Designing a nanobody against an ATP synthase subunit

The target is the ATP synthase F1 complex delta/epsilon subunit N-terminal domain-containing protein from Candidatus Acetothermia bacterium.

Target sequence: MAGYSLAQMNVRLIGAERQVFSGEATALYAQGTEGWFGILSRHAPAIFALEDAPLRIVTDSGEHVFRVRAGVVHVRRDEVVILADEVSEGA

Starting nanobody (both chains numbered sequentially): QVQLVESGGGLVQAGGSLRLSCAASGFTSPIYYMAWYRQAPGKEREWVAAIFTIGGRTKYADSVKGRFTISRDNAKNTVYLQMNSLKPEDTAVYYCYVLDDGSYWGQGTQVTVSA

Folding the sequences together gives this model.
Amino acid sequence: MAGYSLAQMNVRLIGAERQVFSGEATALYAQGTEGWFGILSRHAPAIFALEDAPLRIVTDSGEHVFRVRAGVVHVRRDEVVILADEVSEGA
Amino acid sequence: QVQLVESGGGLVQAGGSLRLSCAASGFTSPIYYMAWYRQAPGKEREWVAAIFTIGGRTKYADSVKGRFTISRDNAKNTVYLQMNSLKPEDTAVYYCYVLDDGSYWGQGTQVTVSA
């Protein structure tokens, strides 16, 4: 069904020097220390560690891929904040 | 209402010290990230230091590492920048930046370092 609105979450990716991404997303996937995990809207509150890993943010307009080092993913309701020492685009 | 109040700027001789403060109030969500930026005349605003509130990690620009220390007082929602061994090239307007569910900038405080 074209044009319908999927459940969204607000995602912010914060590197040491600046906010690298801010936007609504339908899903977030990352390679955590124990393997890949995914976050969808209304995920239970959680904190995940990312050592040196790809991070995929899926939006209605496409997919954004980053690589993060020494990151923490903080999930609360429909808010996802990723704090990382270094962030680069691409995997 | 969210407010950021910077203080502690001023005129100081090279080699001296200043301590900047940024008192954050009116926040209803957890603060995730606090930072200092600076902007010298004719230059783009540049990042100076940051503190991640989850885990307490601090990061510094190479130009200030070893001379500046960022810290915060969780009880007061206040972030500090201790600036030691100041150089004329540190002259700039210093801005506080705070991130919770939103993004907020202070109005800035002038730091002037004379030779």

All structures and binding outcomes here are computer predictions, not laboratory measurements.

Round 1. Problem: The model cannot reliably place the starting binder, so its CDR3 residues Asp100 and Ser103 have no known partners. Is Asp100Glu/Ser103His a predicted improvement or a regression in binding? Solution: An improvement, and it becomes the running best. Glu100 hydrogen-bonds through the backbone to target Arg12, while His103 finds no lasting partner. A backbone bond does not explain why these side chains help.

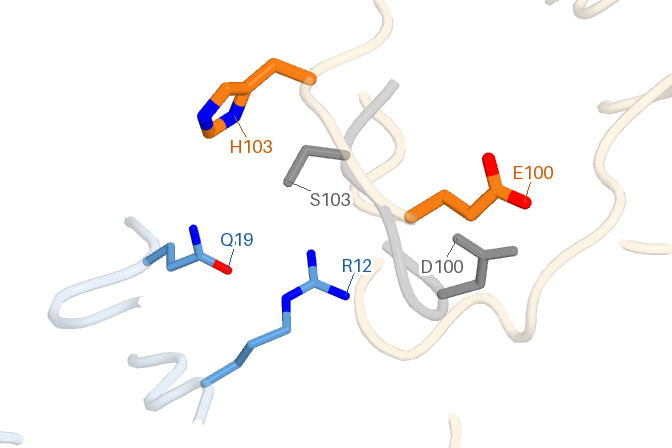
Asp100Glu/Ser103His near target Arg12 and Gln19, with old side chains gray, new ones orange and target residues blue. Each close-up shows one of several predicted models, with close polar atoms joined by dashes; some don't hold up in repeat predictions, and the text doesn't count them.

Round 2. Problem: Binder Tyr32 (CDR1) rests on target Val81, Phe52 (CDR2) covers target Gly15, Leu83 and Ala84, and Asp101 (CDR3) grazes target Arg12. With Tyr32Val/Phe52Met/Asp101Arg, is the modelled complex more or less stable? Solution: Much less stable, with no dependable pose; the running best stands. Losing two rings may loosen the hydrophobic fit, and Arg101 may repel target Arg12.

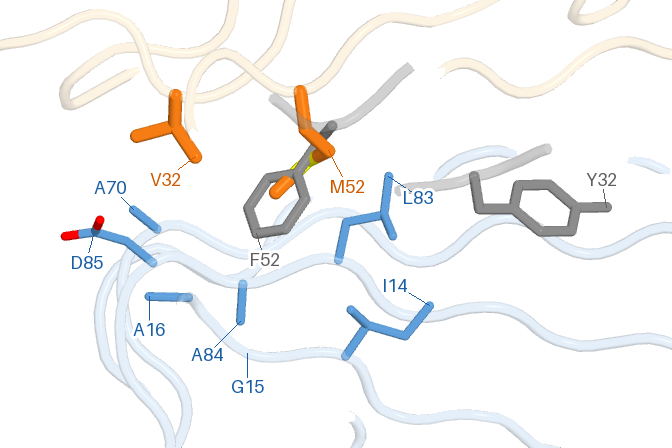
Phe52Met and Tyr32Val with target Ile14, Gly15, Ala16, Leu83 and Ala84.

Round 3. Problem: Neither binder Ser29 (CDR1) nor Gly55 (CDR2) touches the target consistently. Does Ser29Gly/Gly55Leu improve predicted binding? Solution: No, it is a regression and is dropped. The model no longer settles on a placement. Contacts offer no explanation, though adding or removing glycine can alter a loop's flexibility.

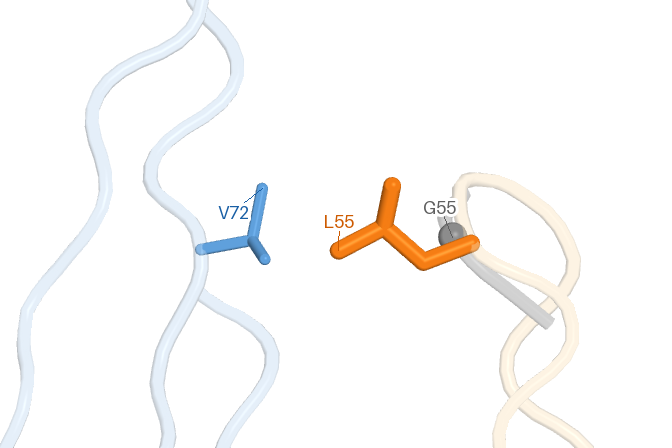
Gly55Leu beside target Val72.

Round 4. Problem: Binder Tyr33 (CDR1) lies against target Ile14 and Ala16, hydrogen-bonding to the latter's backbone. Binder Leu99 (CDR3) meets target Ile14 and Gln19. After Tyr33Lys/Leu99Asp, is binding expected to be more or less avid? Solution: More avid, it seems, and both changes are kept. Lys33 preserves the packing and bonds to the backbones of target Gly15 and Ala16, while Asp99 forms a salt bridge with target Arg12. Binder Ala50 and Phe52 also reach target Ala16, and Lys59 pairs with target Glu86. The gain plausibly comes from matching an amine to backbone oxygens and an acid to arginine.

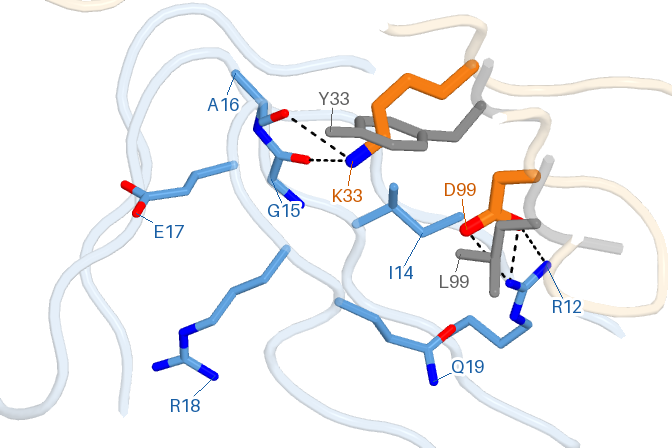
Tyr33Lys/Leu99Asp with target Arg12, Ile14, Gly15, Ala16 and Gln19.

Round 5. Problem: In the binder's CDR2, Phe52 covers target Gly15, Ala16, Leu83 and Ala84, and Arg57 forms a salt bridge with target Asp85. What happens to predicted binding with Phe52Gln/Arg57Lys? Solution: It decreases sharply, leaving no trustworthy pose, so the running best stays. Glutamine probably suits this nonpolar patch poorly, and lysine keeps the charge but lacks arginine's broad bonding head.

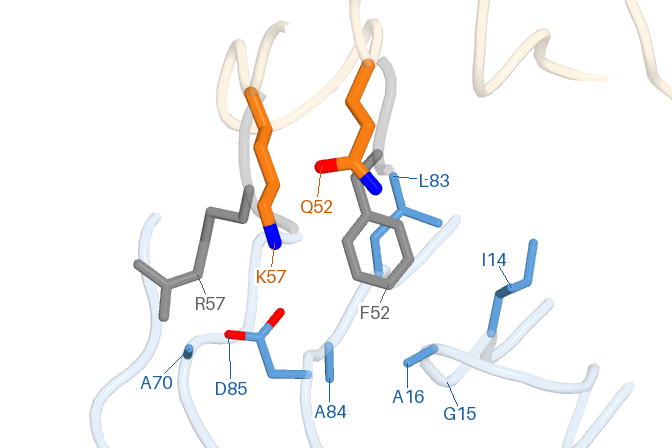
Phe52Gln/Arg57Lys with target Gly15, Ala16, Leu83, Ala84 and Asp85.

Round 6. Problem: Binder Arg57 pairs with target Asp85. Nearby Lys59 leans on target Ala16 and Asp85 and pairs with Glu86. Up, down or flat: predicted binding after Arg57Leu/Lys59Arg? Solution: Far down, and the variant, which cannot be placed reliably, is discarded. Leucine cannot make a salt bridge, and the bulkier arginine may fit badly at 59.

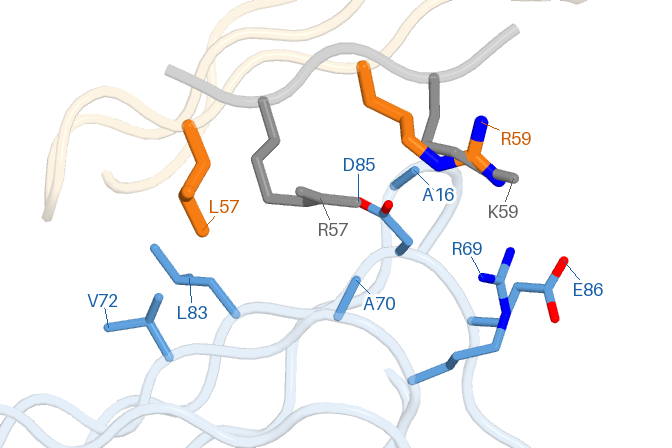
Arg57Leu/Lys59Arg with target Ala16, Asp85 and Glu86.

Round 7. Problem: Binder Phe52 still covers target Gly15, Ala16, Leu83 and Ala84, Ile54 touches target His74 and Leu83, and Gly55 has no regular partner. Is Phe52Leu/Ile54Leu/Gly55Leu, all in CDR2, a predicted improvement or a regression? Solution: An improvement, and the new running best. Leu52 contacts target Ala16 and Leu83, Leu54 meets Val72 and His74, and Leu55 spreads over Gly71, Val72, Leu83 and Ala84. Binder Arg57 gains a bond to the target's Ala70 backbone, while Tyr32, Lys33 and Lys59 lose contacts with target Leu83, Ile14 and Glu86, respectively. Wider coverage of the nonpolar strands likely compensates. Gly55Leu also appears in round 3, so its value may depend on accompanying changes.

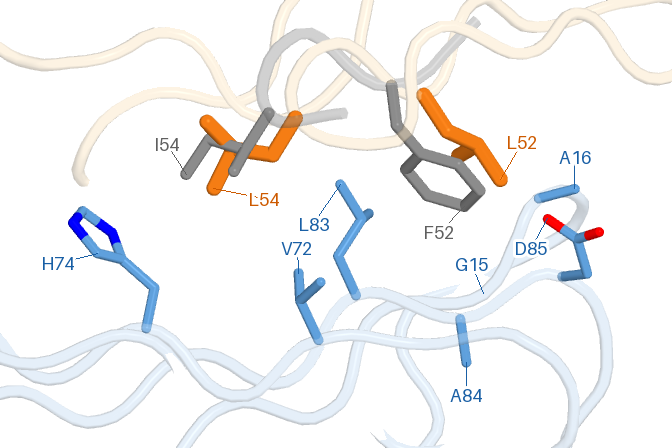
Phe52Leu and Ile54Leu with target Ala16, Val72, His74 and Leu83.

Round 8. Problem: Binder Ser29 now brushes target Arg76, and Leu54 sits against target Val72 and His74. With Ser29Pro/Leu54Ile, is the modelled complex more or less stable? Solution: Less stable, so neither change is kept. Pro29 makes no persistent contact, and Ile54 only skims target Val72, His74 and Leu83, although binder Tyr32 gains target Ile14. Isoleucine's branch near the backbone may fit less snugly, or proline may distort CDR1.

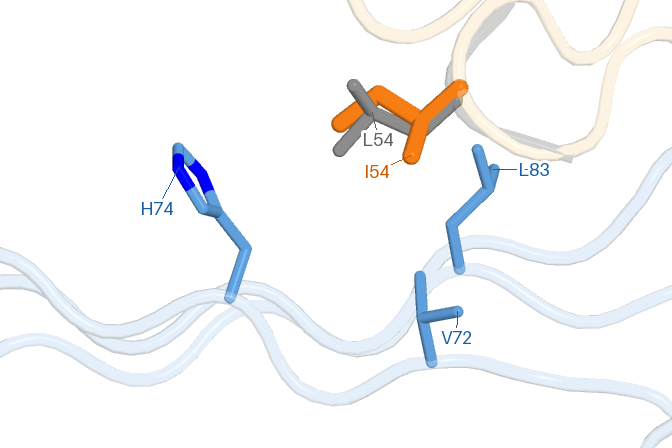
Leu54Ile with target Val72, His74 and Leu83.

Round 9. Problem: Binder Leu54 contacts target Val72 and His74, Lys59 touches target Ala16 and Asp85, and His103 rests against and hydrogen-bonds to target Gln19. Does Leu54Val/Lys59Arg/His103Phe improve predicted binding? Solution: No, it is a large regression with no credible pose, and the running best holds. Valine has less reach, phenylalanine cannot make histidine's hydrogen bond, and arginine may crowd position 59. Any could contribute.

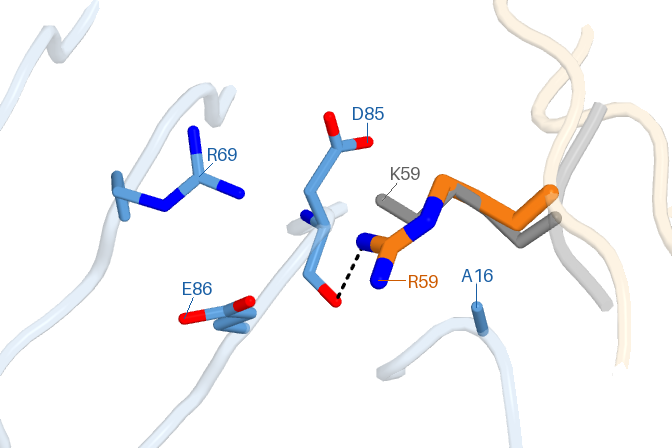
Lys59Arg with target Ala16, Asp85 and Glu86.

Round 10. Problem: Binder Lys33 bonds to the backbones of target Gly15 and Ala16, Leu55 covers target Gly71, Val72, Leu83 and Ala84, and Gly102 (CDR3) grazes target Arg12. After Lys33Val/Leu55Arg/Gly102Leu, is binding expected to be more or less avid? Solution: Less avid, it seems, and the variant is set aside. The binder docks differently: Val33 meets target Ile47 and Ala49, Arg55 just reaches target Glu51, and Leu102 holds nothing consistently. Removing the amine at 33 and putting charge at 55 probably undermines the original site.

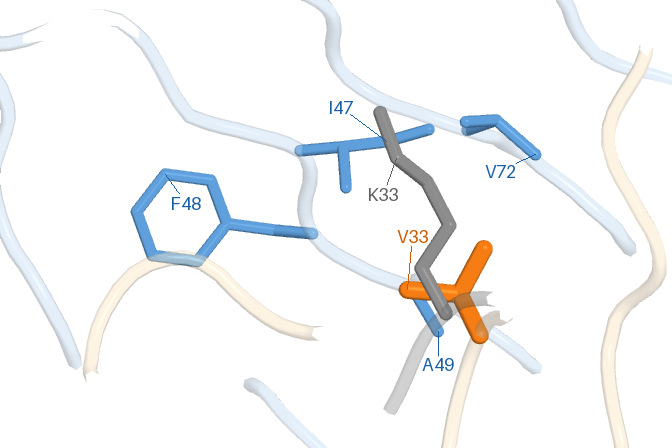
Lys33Val with target Ile47, Phe48 and Ala49, the earlier binder superimposed on the variant.

Round 11. Problem: Binder Leu54 and Leu55 together cover target Gly71, Val72, His74, Leu83 and Ala84, while Lys59 touches target Ala16 and Asp85. What happens to predicted binding with Leu54Phe/Leu55Tyr/Lys59Met? Solution: It decreases steeply and the placement becomes uncertain, so the running best remains. The rings may be too bulky here, and methionine removes a positive charge beside the target's acids.

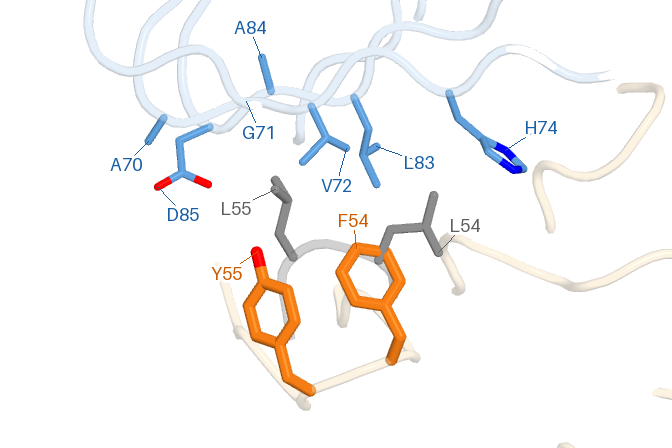
Leu54Phe and Leu55Tyr with target Gly71, Val72, His74 and Leu83, the variant overlaid on the earlier design.

Round 12. Problem: Binder Gly56 (CDR2) has no stable contact, Glu100 makes a backbone hydrogen bond to target Arg12, and Asp101 only brushes that arginine. Up, down or flat: predicted binding after Gly56Asp/Glu100Ser/Asp101Ser? Solution: Far up, and all three carry forward. Ser100 keeps the backbone bond, while Asp56 and Ser101 have no lasting partners. Binder Tyr32 and Leu54 gain target Leu83, and Lys59 bonds to the target's Asp85 backbone. Binder Leu52 loses target Leu83, and Arg57 loses target Ala70. The changed residues' own contacts do not explain the gain; the loops may simply seat better.

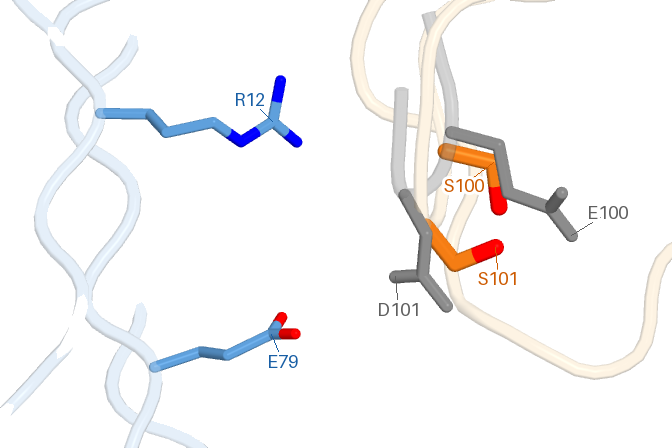
Glu100Ser and Asp101Ser with target Arg12 and Glu79.

Round 13. Problem: Binder Lys33 lies along target Ile14 and Ala16 and bonds to the backbones of Gly15 and Ala16. Binder His103 touches target Gln19. Is Lys33Arg/His103Ser a predicted improvement or a regression? Solution: Neither; it performs about on par, and the running best stays. Arg33 keeps the packing and the bond to target Ala16, but not Gly15, and Ser103 hydrogen-bonds to target Gln19. Binder Asp99 trades its salt bridge with target Arg12 for contact with Ile14 and a bond to Gln19. Gains and losses apparently cancel.

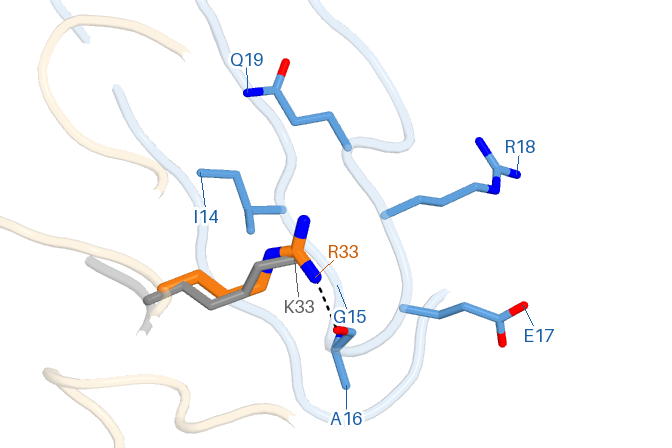
Lys33Arg with target Ile14, Gly15 and Ala16.

Round 14. Problem: Binder Tyr32 hydrogen-bonds to target His74 and nestles against His74, Val81 and Leu83. Binder Leu54 contacts target Val72, His74 and Leu83. With Tyr32Met/Leu54Val, is the modelled complex more or less stable? Solution: Much less stable, and both changes are dropped. Met32 retains the packing without the hydrogen bond, and Val54 loses target His74. So does binder Pro30, while Lys33 and Leu52 stop packing against target Ala16. Binder Arg57 regains its bond to target Ala70, but the weakened hold on His74 and Ala16 likely matters more.

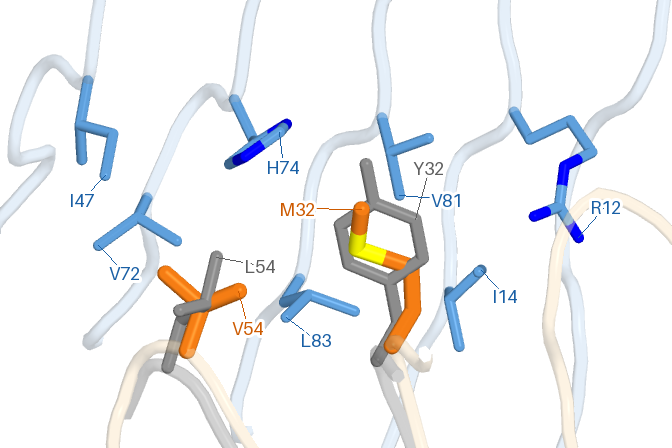
Tyr32Met/Leu54Val with target Val72, His74, Val81 and Leu83.

Round 15. Problem: In the binder's CDR2, Leu52 sits on target Ala16 and Thr53 lightly touches target Leu83. Does Leu52Gln/Thr53Ile improve predicted binding? Solution: No, it is a large regression and is not kept. Gln52 still contacts target Ala16 and adds bonds to the backbones of Ile14 and Ala84, while Ile53 has no consistent partner. Those bonds may not repay the cost of burying a polar group, echoing round 5, though Ile53 could also disturb the loop.

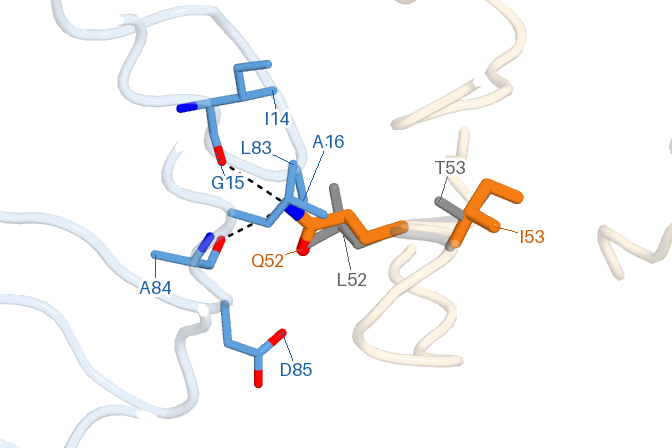
Leu52Gln/Thr53Ile with target Ile14, Ala16, Leu83 and Ala84.

Round 16. Problem: Binder Asp99 forms a salt bridge with target Arg12, and Ser100 makes a backbone hydrogen bond to it. After Asp99Thr/Ser100Met, is binding expected to be more or less avid? Solution: Less avid, it seems, so the running best stands. Thr99 hydrogen-bonds to target Arg12 and touches Ile14, and Met100 keeps the backbone bond. Replacing a charged pair with a neutral bond is a plausible cost, though methionine may contribute.

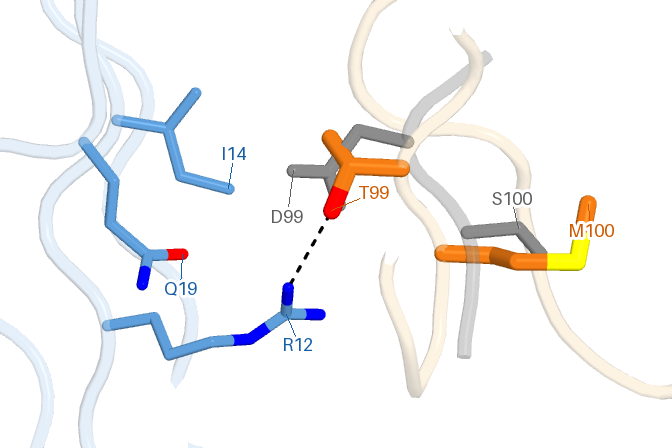
Asp99Thr/Ser100Met with target Arg12, Ile14 and Gln19.

The overall best comes from round 12, with a confidently modelled interface and far better predicted binding than the start.

Final sequence: QVQLVESGGGLVQAGGSLRLSCAASGFTSPIYKMAWYRQAPGKEREWVAAILTLLDRTKYADSVKGRFTISRDNAKNTVYLQMNSLKPEDTAVYYCYVDSSGHYWGQGTQVTVSA

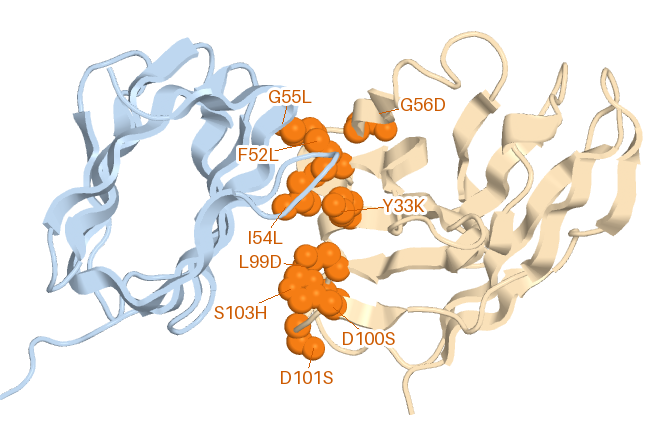
The final complex, with target pale blue, binder pale orange and side chains that differ from the start as orange spheres.

Most changes are tested only in groups, so single-position preferences are inferences. The predictions favor binder leucines at 52, 54 and 55, covering target Ala16 and the nonpolar surface around Val72 and Leu83, with binder Tyr32 bonding to target His74 and Pro30 alongside. They favor a long, basic side chain at binder position 33 for the target's backbone around Ala16, a loop also held by binder Ala50 and framework Tyr37 and Trp47. At the edges, they favor binder Arg57 and Lys59 against target Asp85, and an acid at 99 facing target Arg12. Binder position 100 bonds through the backbone, with serine sufficient, and a polar residue at 103 suits target Gln19.

The predictions argue against glutamine or methionine at binder position 52, valine or phenylalanine at 54, arginine or tyrosine at 55, and valine at 33. Every variant that replaces binder Tyr32, Arg57 or Lys59 also fares much worse in the model, even when the charge is preserved.